The target is an AlpA family phage regulatory protein: MRLLSFNELKAAKGVPYAKQHIYRLMASGEFPRSVQLSANRVAWLESEIDSWINERIDARNRVAA

The starting design is an 89-residue minibinder: GLSPEEAADAAIALHKEIAPEYRALRGDEARRRMIRRAIAGVEEDAVLEALVRYSQVMAGDADSEEKHEMHTMMNRVRAEELERRRAAQ

This is the structural model for those sequences.
Amino acid sequence: MRLLSFNELKAAKGVPYAKQHIYRLMASGEFPRSVQLSANRVAWLESEIDSWINERIDARNRVAA
Amino acid sequence: GLSPEEAADAAIALHKEIAPEYRALRGDEARRRMIRRAIAGVEEDAVLEALVRYSQVMAGDADSEEKHEMHTMMNRVRAEELERRRAAQ
Repeated sequence: MRLLSFNELKAAKGVPYAKQHIYRLMASGEFPRSVQLSANRVAWLESEIDSWINERIDARNRVAA
Repeated sequence: GLSPEEAADAAIALHKEIAPEYRALRGDEARRRMIRRAIAGVEEDAVLEALVRYSQVMAGDADSEEKHEMHTMMNRVRAEELERRRAAQ
């Protein structure tokens, strides 16, 4: 199990979003929720980010009717 | 009550009001007073909780010391305000 910081979302996974956008997506249920590591630190589970990416790849591969 | 999305939007808007003022002020007391006034004006507790969660994301490990300090102050003032509201019930 690996936790990713905000910077690692882009550097390791290619997630291109600014912090404000990620927060908005989390609130709407469209991005994995963060884990609080301490008062000033948050992170994301790598497995959940991978799943999120895979779901978007799957959506791209489906032919729209 | 507010939806999670409505609370998030309100929190983002409030943070956008607080952050520039925090940068412009000097001294912990002036900054704390400004944050206390801003937080006291928020009727929905859900917006206060969303504010701290958003602030925590904004203070992430690539950010400046100023953002970490602001988040710490916001979190403390929010906790104090929620305690005051609870005690008043």

The binder starts out across two neighbouring patches. Its first and third helices meet a target helix bearing Lys19, Gln20, Tyr23 and Arg24, while its third and fourth helices meet the target's strands and loop from Gln36 to Val42. All structures and binding effects here are computed rather than measured, and may be mistaken. Each variant is built on the running best, initially the starting design.

## Variant 1: position 54

Binder Tyr54, in helix 3, rests against target Gln20 and Tyr23. The mutation p.Tyr54Leu seems to hurt predicted binding badly and is discarded. No reliable complex emerges, perhaps because leucine cannot replace the broad face of an aromatic ring.

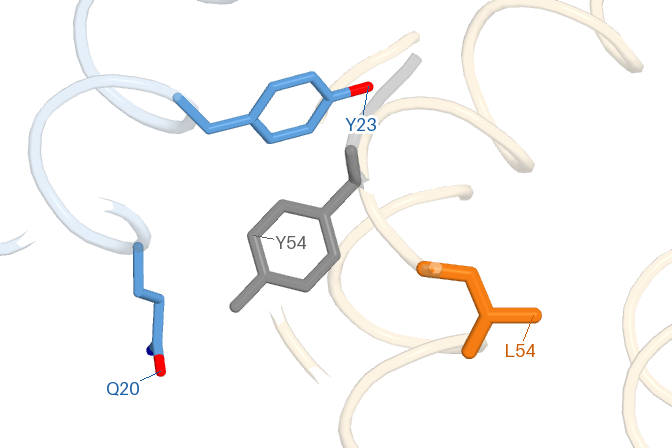
The p.Tyr54Leu variant overlaid on the earlier pose, with the old side chain gray, the new one orange, and target Gln20 and Tyr23 blue. Each close-up shows one of several predicted models, with close polar atoms joined by dashes; the text follows the consensus of the predictions, so the two can differ.

## Variant 2: positions 16, 56 and 68

Binder Lys16 hydrogen-bonds to target Gln20, binder Gln56 bonds to the backbone of target Ser38 and Ala39, and binder His68 grazes target Asn40. With p.Lys16Ala + p.Gln56Arg + p.His68Ser, engagement is expected to be impaired, so the set is dropped. The pose is uncertain, and no single mutation can be blamed.

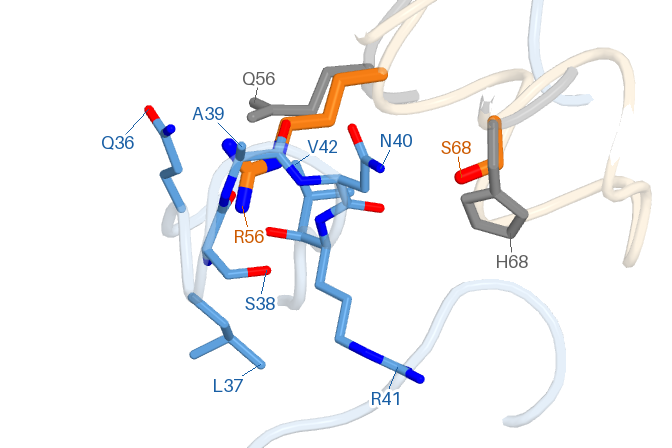
Mutations p.Gln56Arg + p.His68Ser overlaid on the earlier pose, beside target Gln36 to Val42.

## Variant 3: position 60

The mutation p.Gly60Ser alters a binder loop residue that only brushes target Lys19. Predicted recognition is greatly improved, making this the running best.

Ser60 hydrogen-bonds to the backbone of target Val42 and, through its own backbone, to target Lys19. Next door, binder Asp61 gains bonds to target Ser5 and the Phe6 backbone, although binder Lys16 and Val57 lose hydrogen bonds. A small hydroxyl side chain plausibly anchors a loop that glycine leaves flexible.

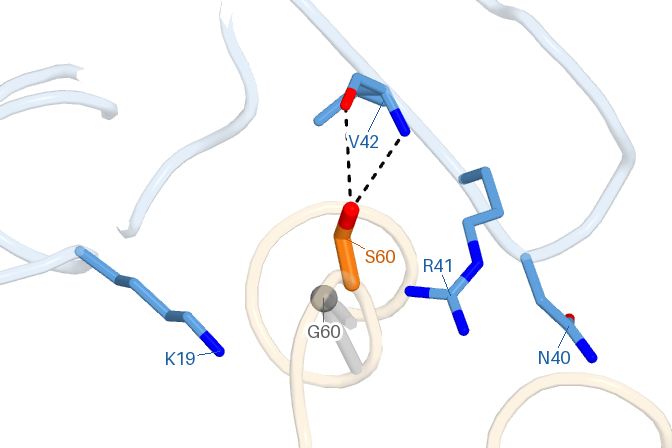
Mutation p.Gly60Ser with target Lys19, Asn40, Arg41 and Val42.

## Variant 4: positions 53, 54 and 56

Binder Arg53 skims target Tyr23 and Gln36, while binder Tyr54 meets the target's helix and binder Gln56 its strands and loop. Under p.Arg53Leu + p.Tyr54Ala + p.Gln56Asn, modelled binding is far worse, and the set is rejected. No dependable pose remains. Losing the ring at 54 is a likely contributor, given variant 1.

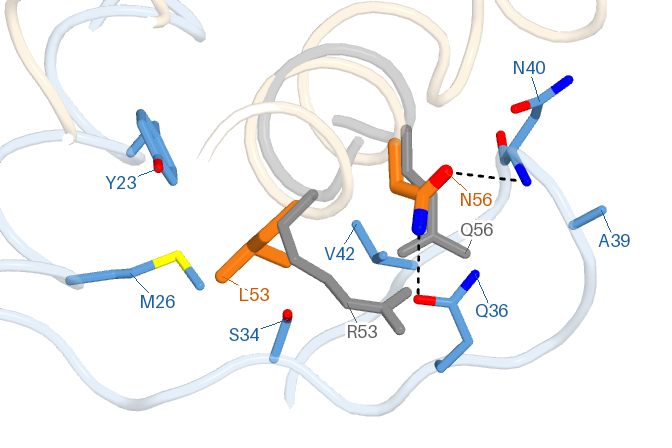
Mutations p.Arg53Leu + p.Gln56Asn near target Tyr23, Gln36, Ala39 and Val42.

## Variant 5: position 60

Binder Ser60 links target Lys19 and Val42. Against the running best, p.Ser60His ranks far lower for predicted binding, so serine stays. The binder cannot be placed with confidence, suggesting that a ring is too bulky this close to the target's backbone.

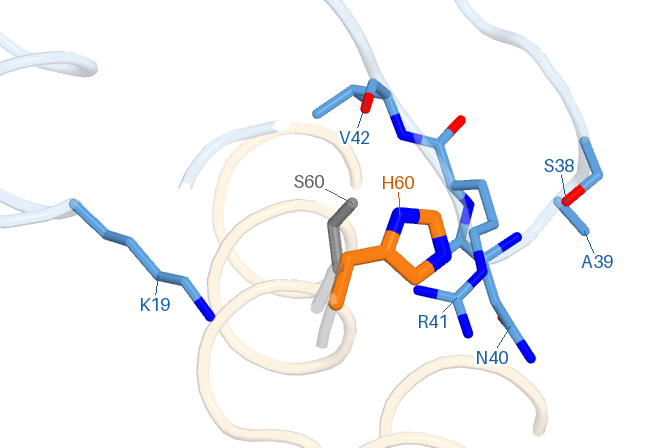
Mutation p.Ser60His overlaid on the earlier pose, near target Lys19 and Ser38 to Val42.

## Variant 6: position 50

Binder Ala50, in helix 3, hydrogen-bonds to target Tyr23 through its backbone. The mutation p.Ala50Ser seems to help predicted binding and is carried forward.

Serine keeps that bond and adds one from its side chain, while binder Arg53 settles against the same tyrosine. The gain probably comes from giving the tyrosine's hydroxyl another partner with little added bulk.

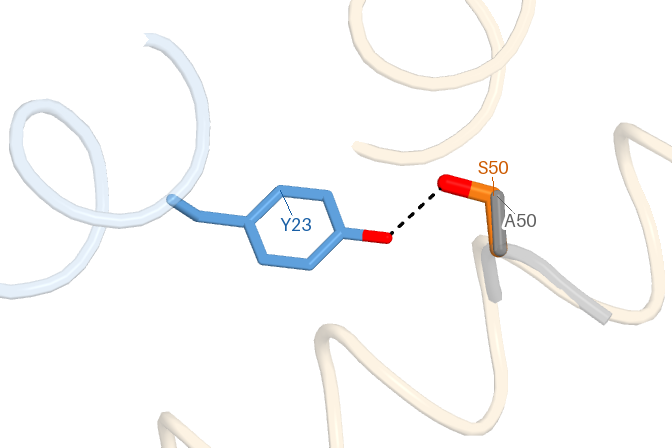
Mutation p.Ala50Ser beside target Tyr23.

## Variant 7: position 57

Binder Val57, in helix 3, leans on target Lys19. If the binder takes on p.Val57Met, its engagement is expected to be roughly preserved, and the running best stands.

Methionine reaches further, to target Ile22, Tyr23, Met26 and Trp44, and its backbone bonds to target Lys19. Binder Asp61 and His71 lose some packing, which may offset this hydrophobic gain.

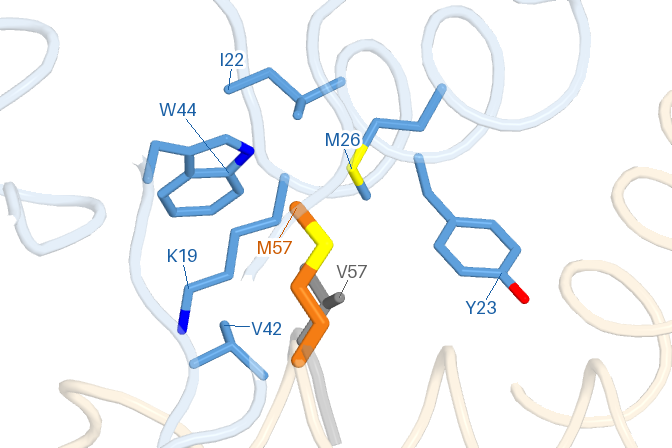
Mutation p.Val57Met among target Lys19, Ile22, Tyr23, Met26, Val42 and Trp44.

## Variant 8: position 50

Binder Ser50 bonds to target Tyr23 through both backbone and side chain. In the p.Ser50Asn variant, predicted recognition about equals that of the running best, so serine remains.

Asparagine retains these bonds and adds packing, suggesting that another compact polar residue can serve. Elsewhere, binder Asp61 gains a salt bridge to target Arg41, while binder Gln56 loses part of its hold.

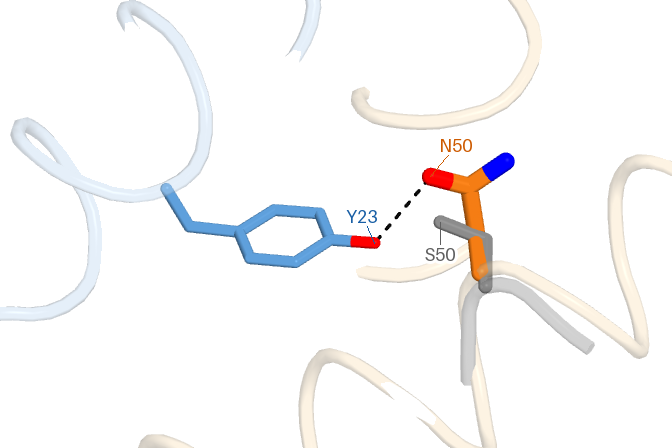
Mutation p.Ser50Asn beside target Tyr23.

## Variant 9: positions 5, 59 and 60

Binder Glu5 touches target Ser28, binder Ala59 grazes target Asn40, and binder Ser60 bonds to target Lys19 and Val42. Under p.Glu5Pro + p.Ala59Ile + p.Ser60Lys, computed binding is far worse, and nothing is kept. No trustworthy pose results. Lysine may crowd position 60 as histidine seems to, though proline in helix 1 or the larger isoleucine could also contribute.

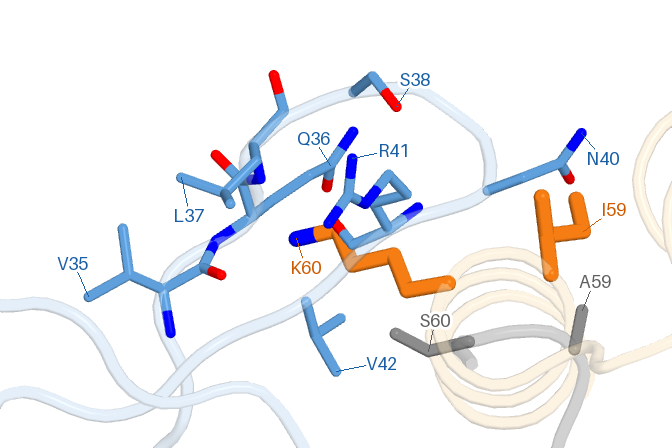
Mutations p.Ala59Ile + p.Ser60Lys overlaid on the earlier pose, near target Ser38, Asn40, Arg41 and Val42.

## Variant 10: positions 5, 50 and 53

Binder Glu5 lies against target Ser28, and binder Ser50 and Arg53 both engage target Tyr23. The p.Glu5Leu + p.Ser50Val + p.Arg53Tyr variant ranks far below the running best for predicted binding and is dropped. Its placement is unreliable. Disturbing the surroundings of target Tyr23 is one possible cause, but the effects cannot be separated here.

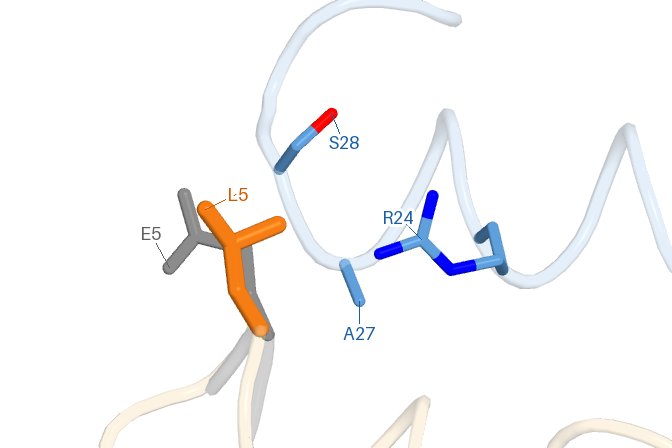
Mutation p.Glu5Leu overlaid on the earlier pose, near target Arg24, Ala27 and Ser28.

## Variant 11: positions 53, 56 and 71

Binder Arg53 contacts target Tyr23, while binder Gln56 and His71 both bond to the backbone of target Ala39. The combination p.Arg53Met + p.Gln56Ala + p.His71Ile seems to hurt predicted binding severely and is set aside.

Met53 still meets the tyrosine, but Ala56 and Ile71 hardly reach the target. Neither side chain can hydrogen-bond, so a looser hold on the target's loop is the likely explanation.

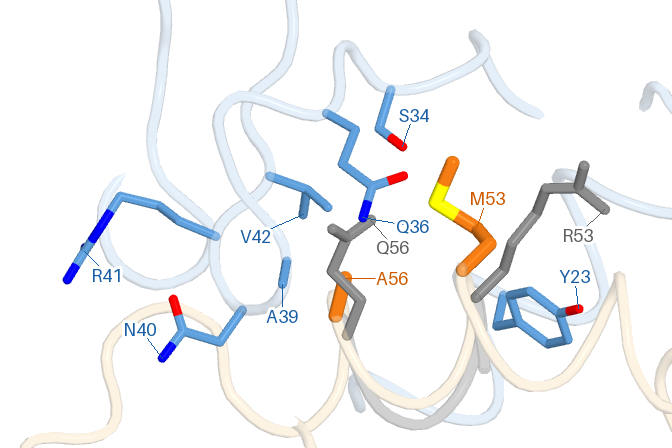
Mutations p.Arg53Met + p.Gln56Ala near target Tyr23, Gln36, Ala39 and Val42.

## Variant 12: position 38

Binder Ala38, in helix 2, has no lasting target contact. With p.Ala38Leu, engagement is expected to stay about the same, and the mutation is not adopted. Leucine also lies away from the target, which probably explains the indifference.

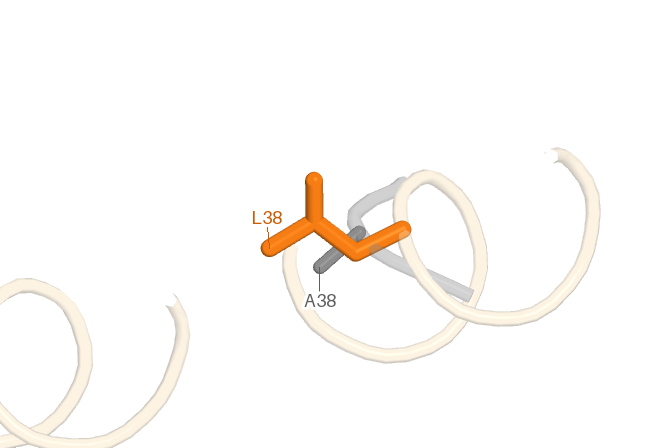
Mutation p.Ala38Leu, with no target residue close enough to draw.

## Variant 13: position 61

Binder Asp61, in the loop, hydrogen-bonds to target Ser5 and Asn7 and to the backbone of target Phe6 and Asn7. In the p.Asp61Tyr variant, predicted recognition is far poorer, so aspartate stays.

Tyrosine lies against target Ser5, Phe6 and Arg41 and bonds to the target's Val42 backbone, but the original network disappears. A carboxylate suits the exposed backbone amides at the start of a helix, and the ring's contacts apparently cannot compensate.

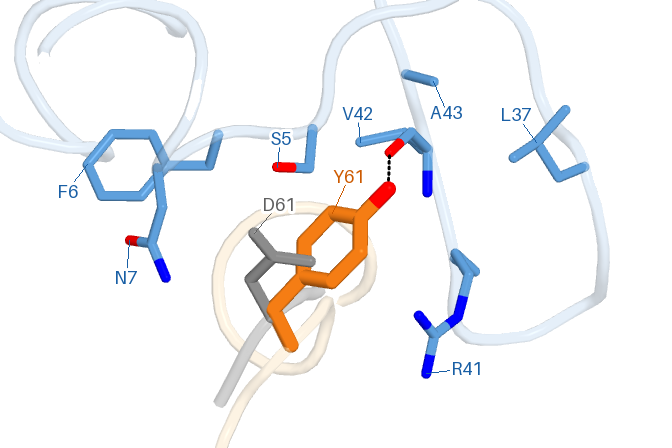
Mutation p.Asp61Tyr with target Ser5, Phe6, Asn7, Arg41 and Val42.

## Variant 14: positions 39, 56 and 57

Binder Ile39, in helix 2, is off the interface, binder Gln56 bonds to the backbone of target Ser38 and Ala39, and binder Val57 touches target Lys19. Under p.Ile39Val + p.Gln56Arg + p.Val57Met, predicted binding is better, and all three enter the running best.

Val39 remains out of contact. Arg56 keeps glutamine's packing and the bond to target Ala39, though not to Ser38. Met57 nestles among target Lys19, Ile22, Tyr23, Met26, Val42 and Trp44, and binder His68 gains a bond to target Asn40. Methionine alone is about neutral and arginine also appears in variant 2, so the benefit may depend on the combination.

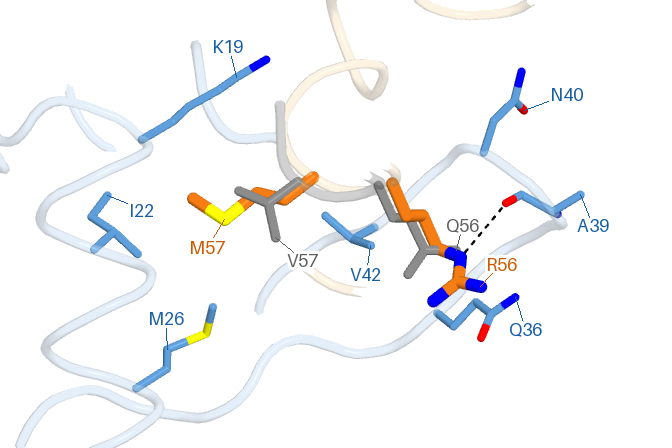
Mutations p.Gln56Arg + p.Val57Met with target Lys19, Ile22, Met26, Gln36, Ala39 and Val42.

## Variant 15: positions 5, 16 and 57

Binder Glu5 touches target Ser28, binder Lys16 is again bonded to target Gln20, and binder Met57 occupies the hydrophobic patch. The p.Glu5Trp + p.Lys16Ser + p.Met57Tyr variant ranks far lower for predicted binding and is discarded.

The binder shifts: its Trp5 meets target Leu25, while its Ser16 and Tyr57 make no stable contact. Tyrosine may fit the patch poorly, though any of the mutations could drive the movement.

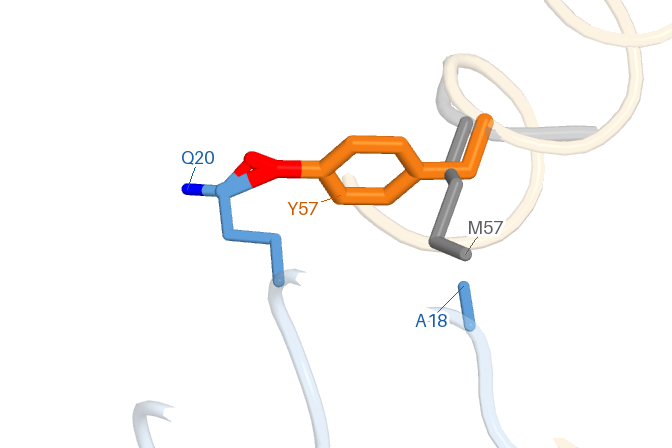
Mutation p.Met57Tyr near target Ala18 and Gln20, with the old binder overlaid on the new pose.

## Variant 16: position 54

Binder Tyr54 still sits against target Gln20 and Tyr23. The mutation p.Tyr54Met seems to hurt modelled binding greatly, so tyrosine is retained.

Methionine touches the same residues, yet binder Met57, His68 and His71 lose hydrogen bonds. Together with the leucine result, this suggests that the rigid ring helps seat the wider interface.

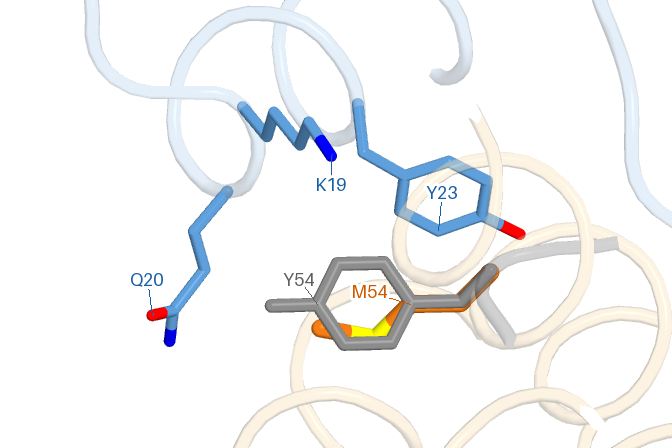
Mutation p.Tyr54Met with target Lys19, Gln20 and Tyr23.

## Variant 17: position 50

Binder Ser50 offers its hydroxyl to target Tyr23. If the binder takes on p.Ser50Val alone, engagement is expected to be severely impaired, and serine stays. No convincing complex forms. Alanine also lacks a hydroxyl and the larger asparagine is tolerated, so valine's branching next to the backbone is the likelier problem.

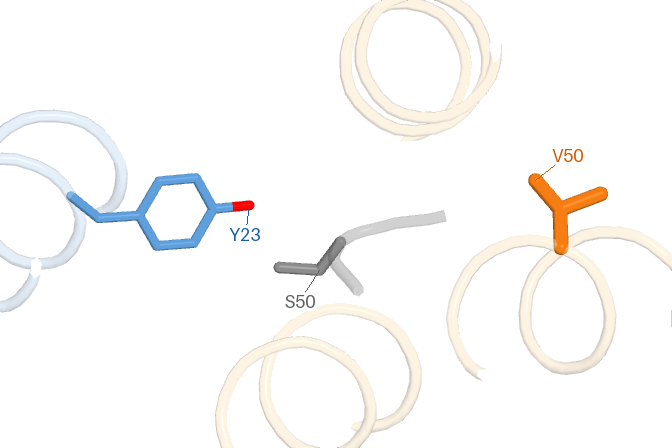
Mutation p.Ser50Val overlaid on the earlier pose, beside target Tyr23.

## Variant 18: position 57

Binder Met57 reaches between target Lys19, Ile22, Tyr23, Met26, Val42 and Trp44. In the p.Met57Phe variant, predicted recognition is far poorer, and methionine is kept.

Phenylalanine picks up target Ser34 but loses packing against Lys19, Ile22 and Trp44. A stiff ring probably cannot follow the contour that a flexible chain does.

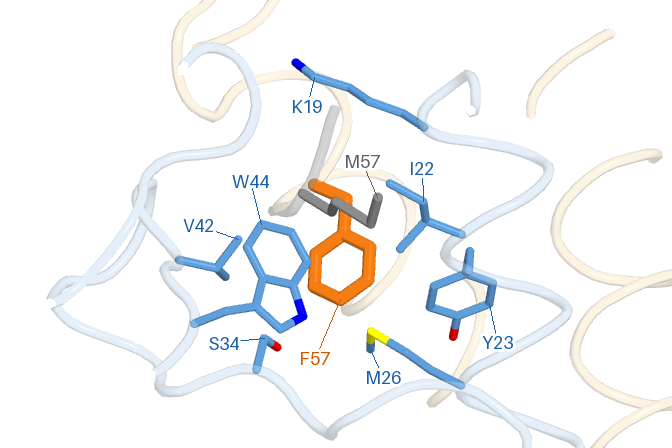
Mutation p.Met57Phe among target Lys19, Ile22, Tyr23, Met26, Ser34, Val42 and Trp44.

## Variant 19: positions 50, 54 and 56

Binder Ser50 and Tyr54 engage target Tyr23, and binder Arg56 lies along target Gln36, Ala39, Asn40 and Val42. Under p.Ser50Val + p.Tyr54Glu + p.Arg56His, computed binding is far worse, and the set is rejected. The pose is unresolved. Valine at 50 could suffice, and losing the ring at 54 probably adds harm; histidine's part is unknown.

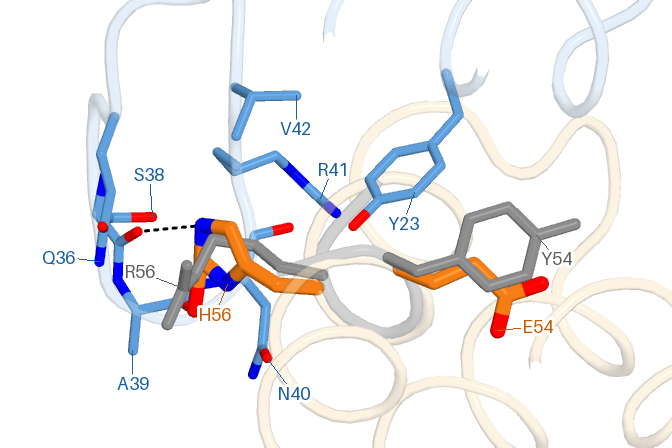
Mutations p.Tyr54Glu + p.Arg56His near target Tyr23, Gln36, Ala39 and Val42.

## The resulting design

The overall best is variant 14: GLSPEEAADAAIALHKEIAPEYRALRGDEARRRMIRRAVAGVEEDAVLESLVRYSRMMASDADSEEKHEMHTMMNRVRAEELERRRAAQ

It carries p.Ile39Val + p.Ala50Ser + p.Gln56Arg + p.Val57Met + p.Gly60Ser. Its predicted binding is far better than the starting design's, and its interface is modelled with confidence.

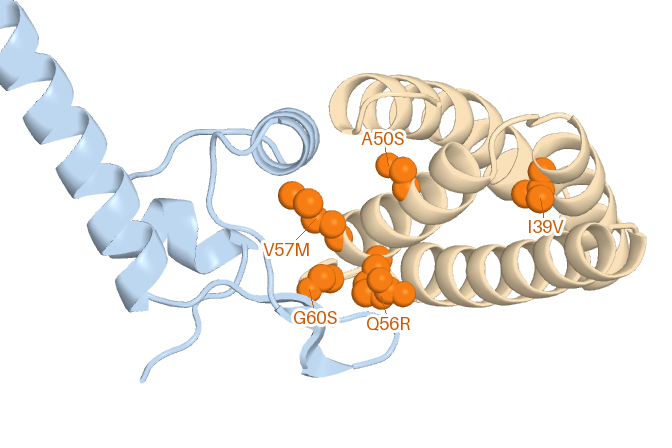
The final complex, with the target pale blue, the binder pale orange, and side chains that differ from the start as orange spheres.

## What this target wants

Around target Tyr23, the predictions favor tyrosine at binder position 54 and a compact polar residue, serine or asparagine, at 50. Binder Ala8 and Ile12 add packing and Asp9 forms a salt bridge with target Arg24, though these positions are untested. At binder position 57, valine and methionine both serve, with methionine reaching the hydrophobic patch around target Ile22 and Trp44.

Along the target's exposed backbone, the predictions favor hydrogen-bonding side chains on the binder: serine at 60, aspartate at 61, a long polar glutamine or arginine at 56, and probably histidine at 71. The evidence for 56 and 71 comes only from combined mutations.

The predictions argue against aliphatic replacements at 54, valine at 50, aromatic rings at 57, and bulky residues at 60 or 61.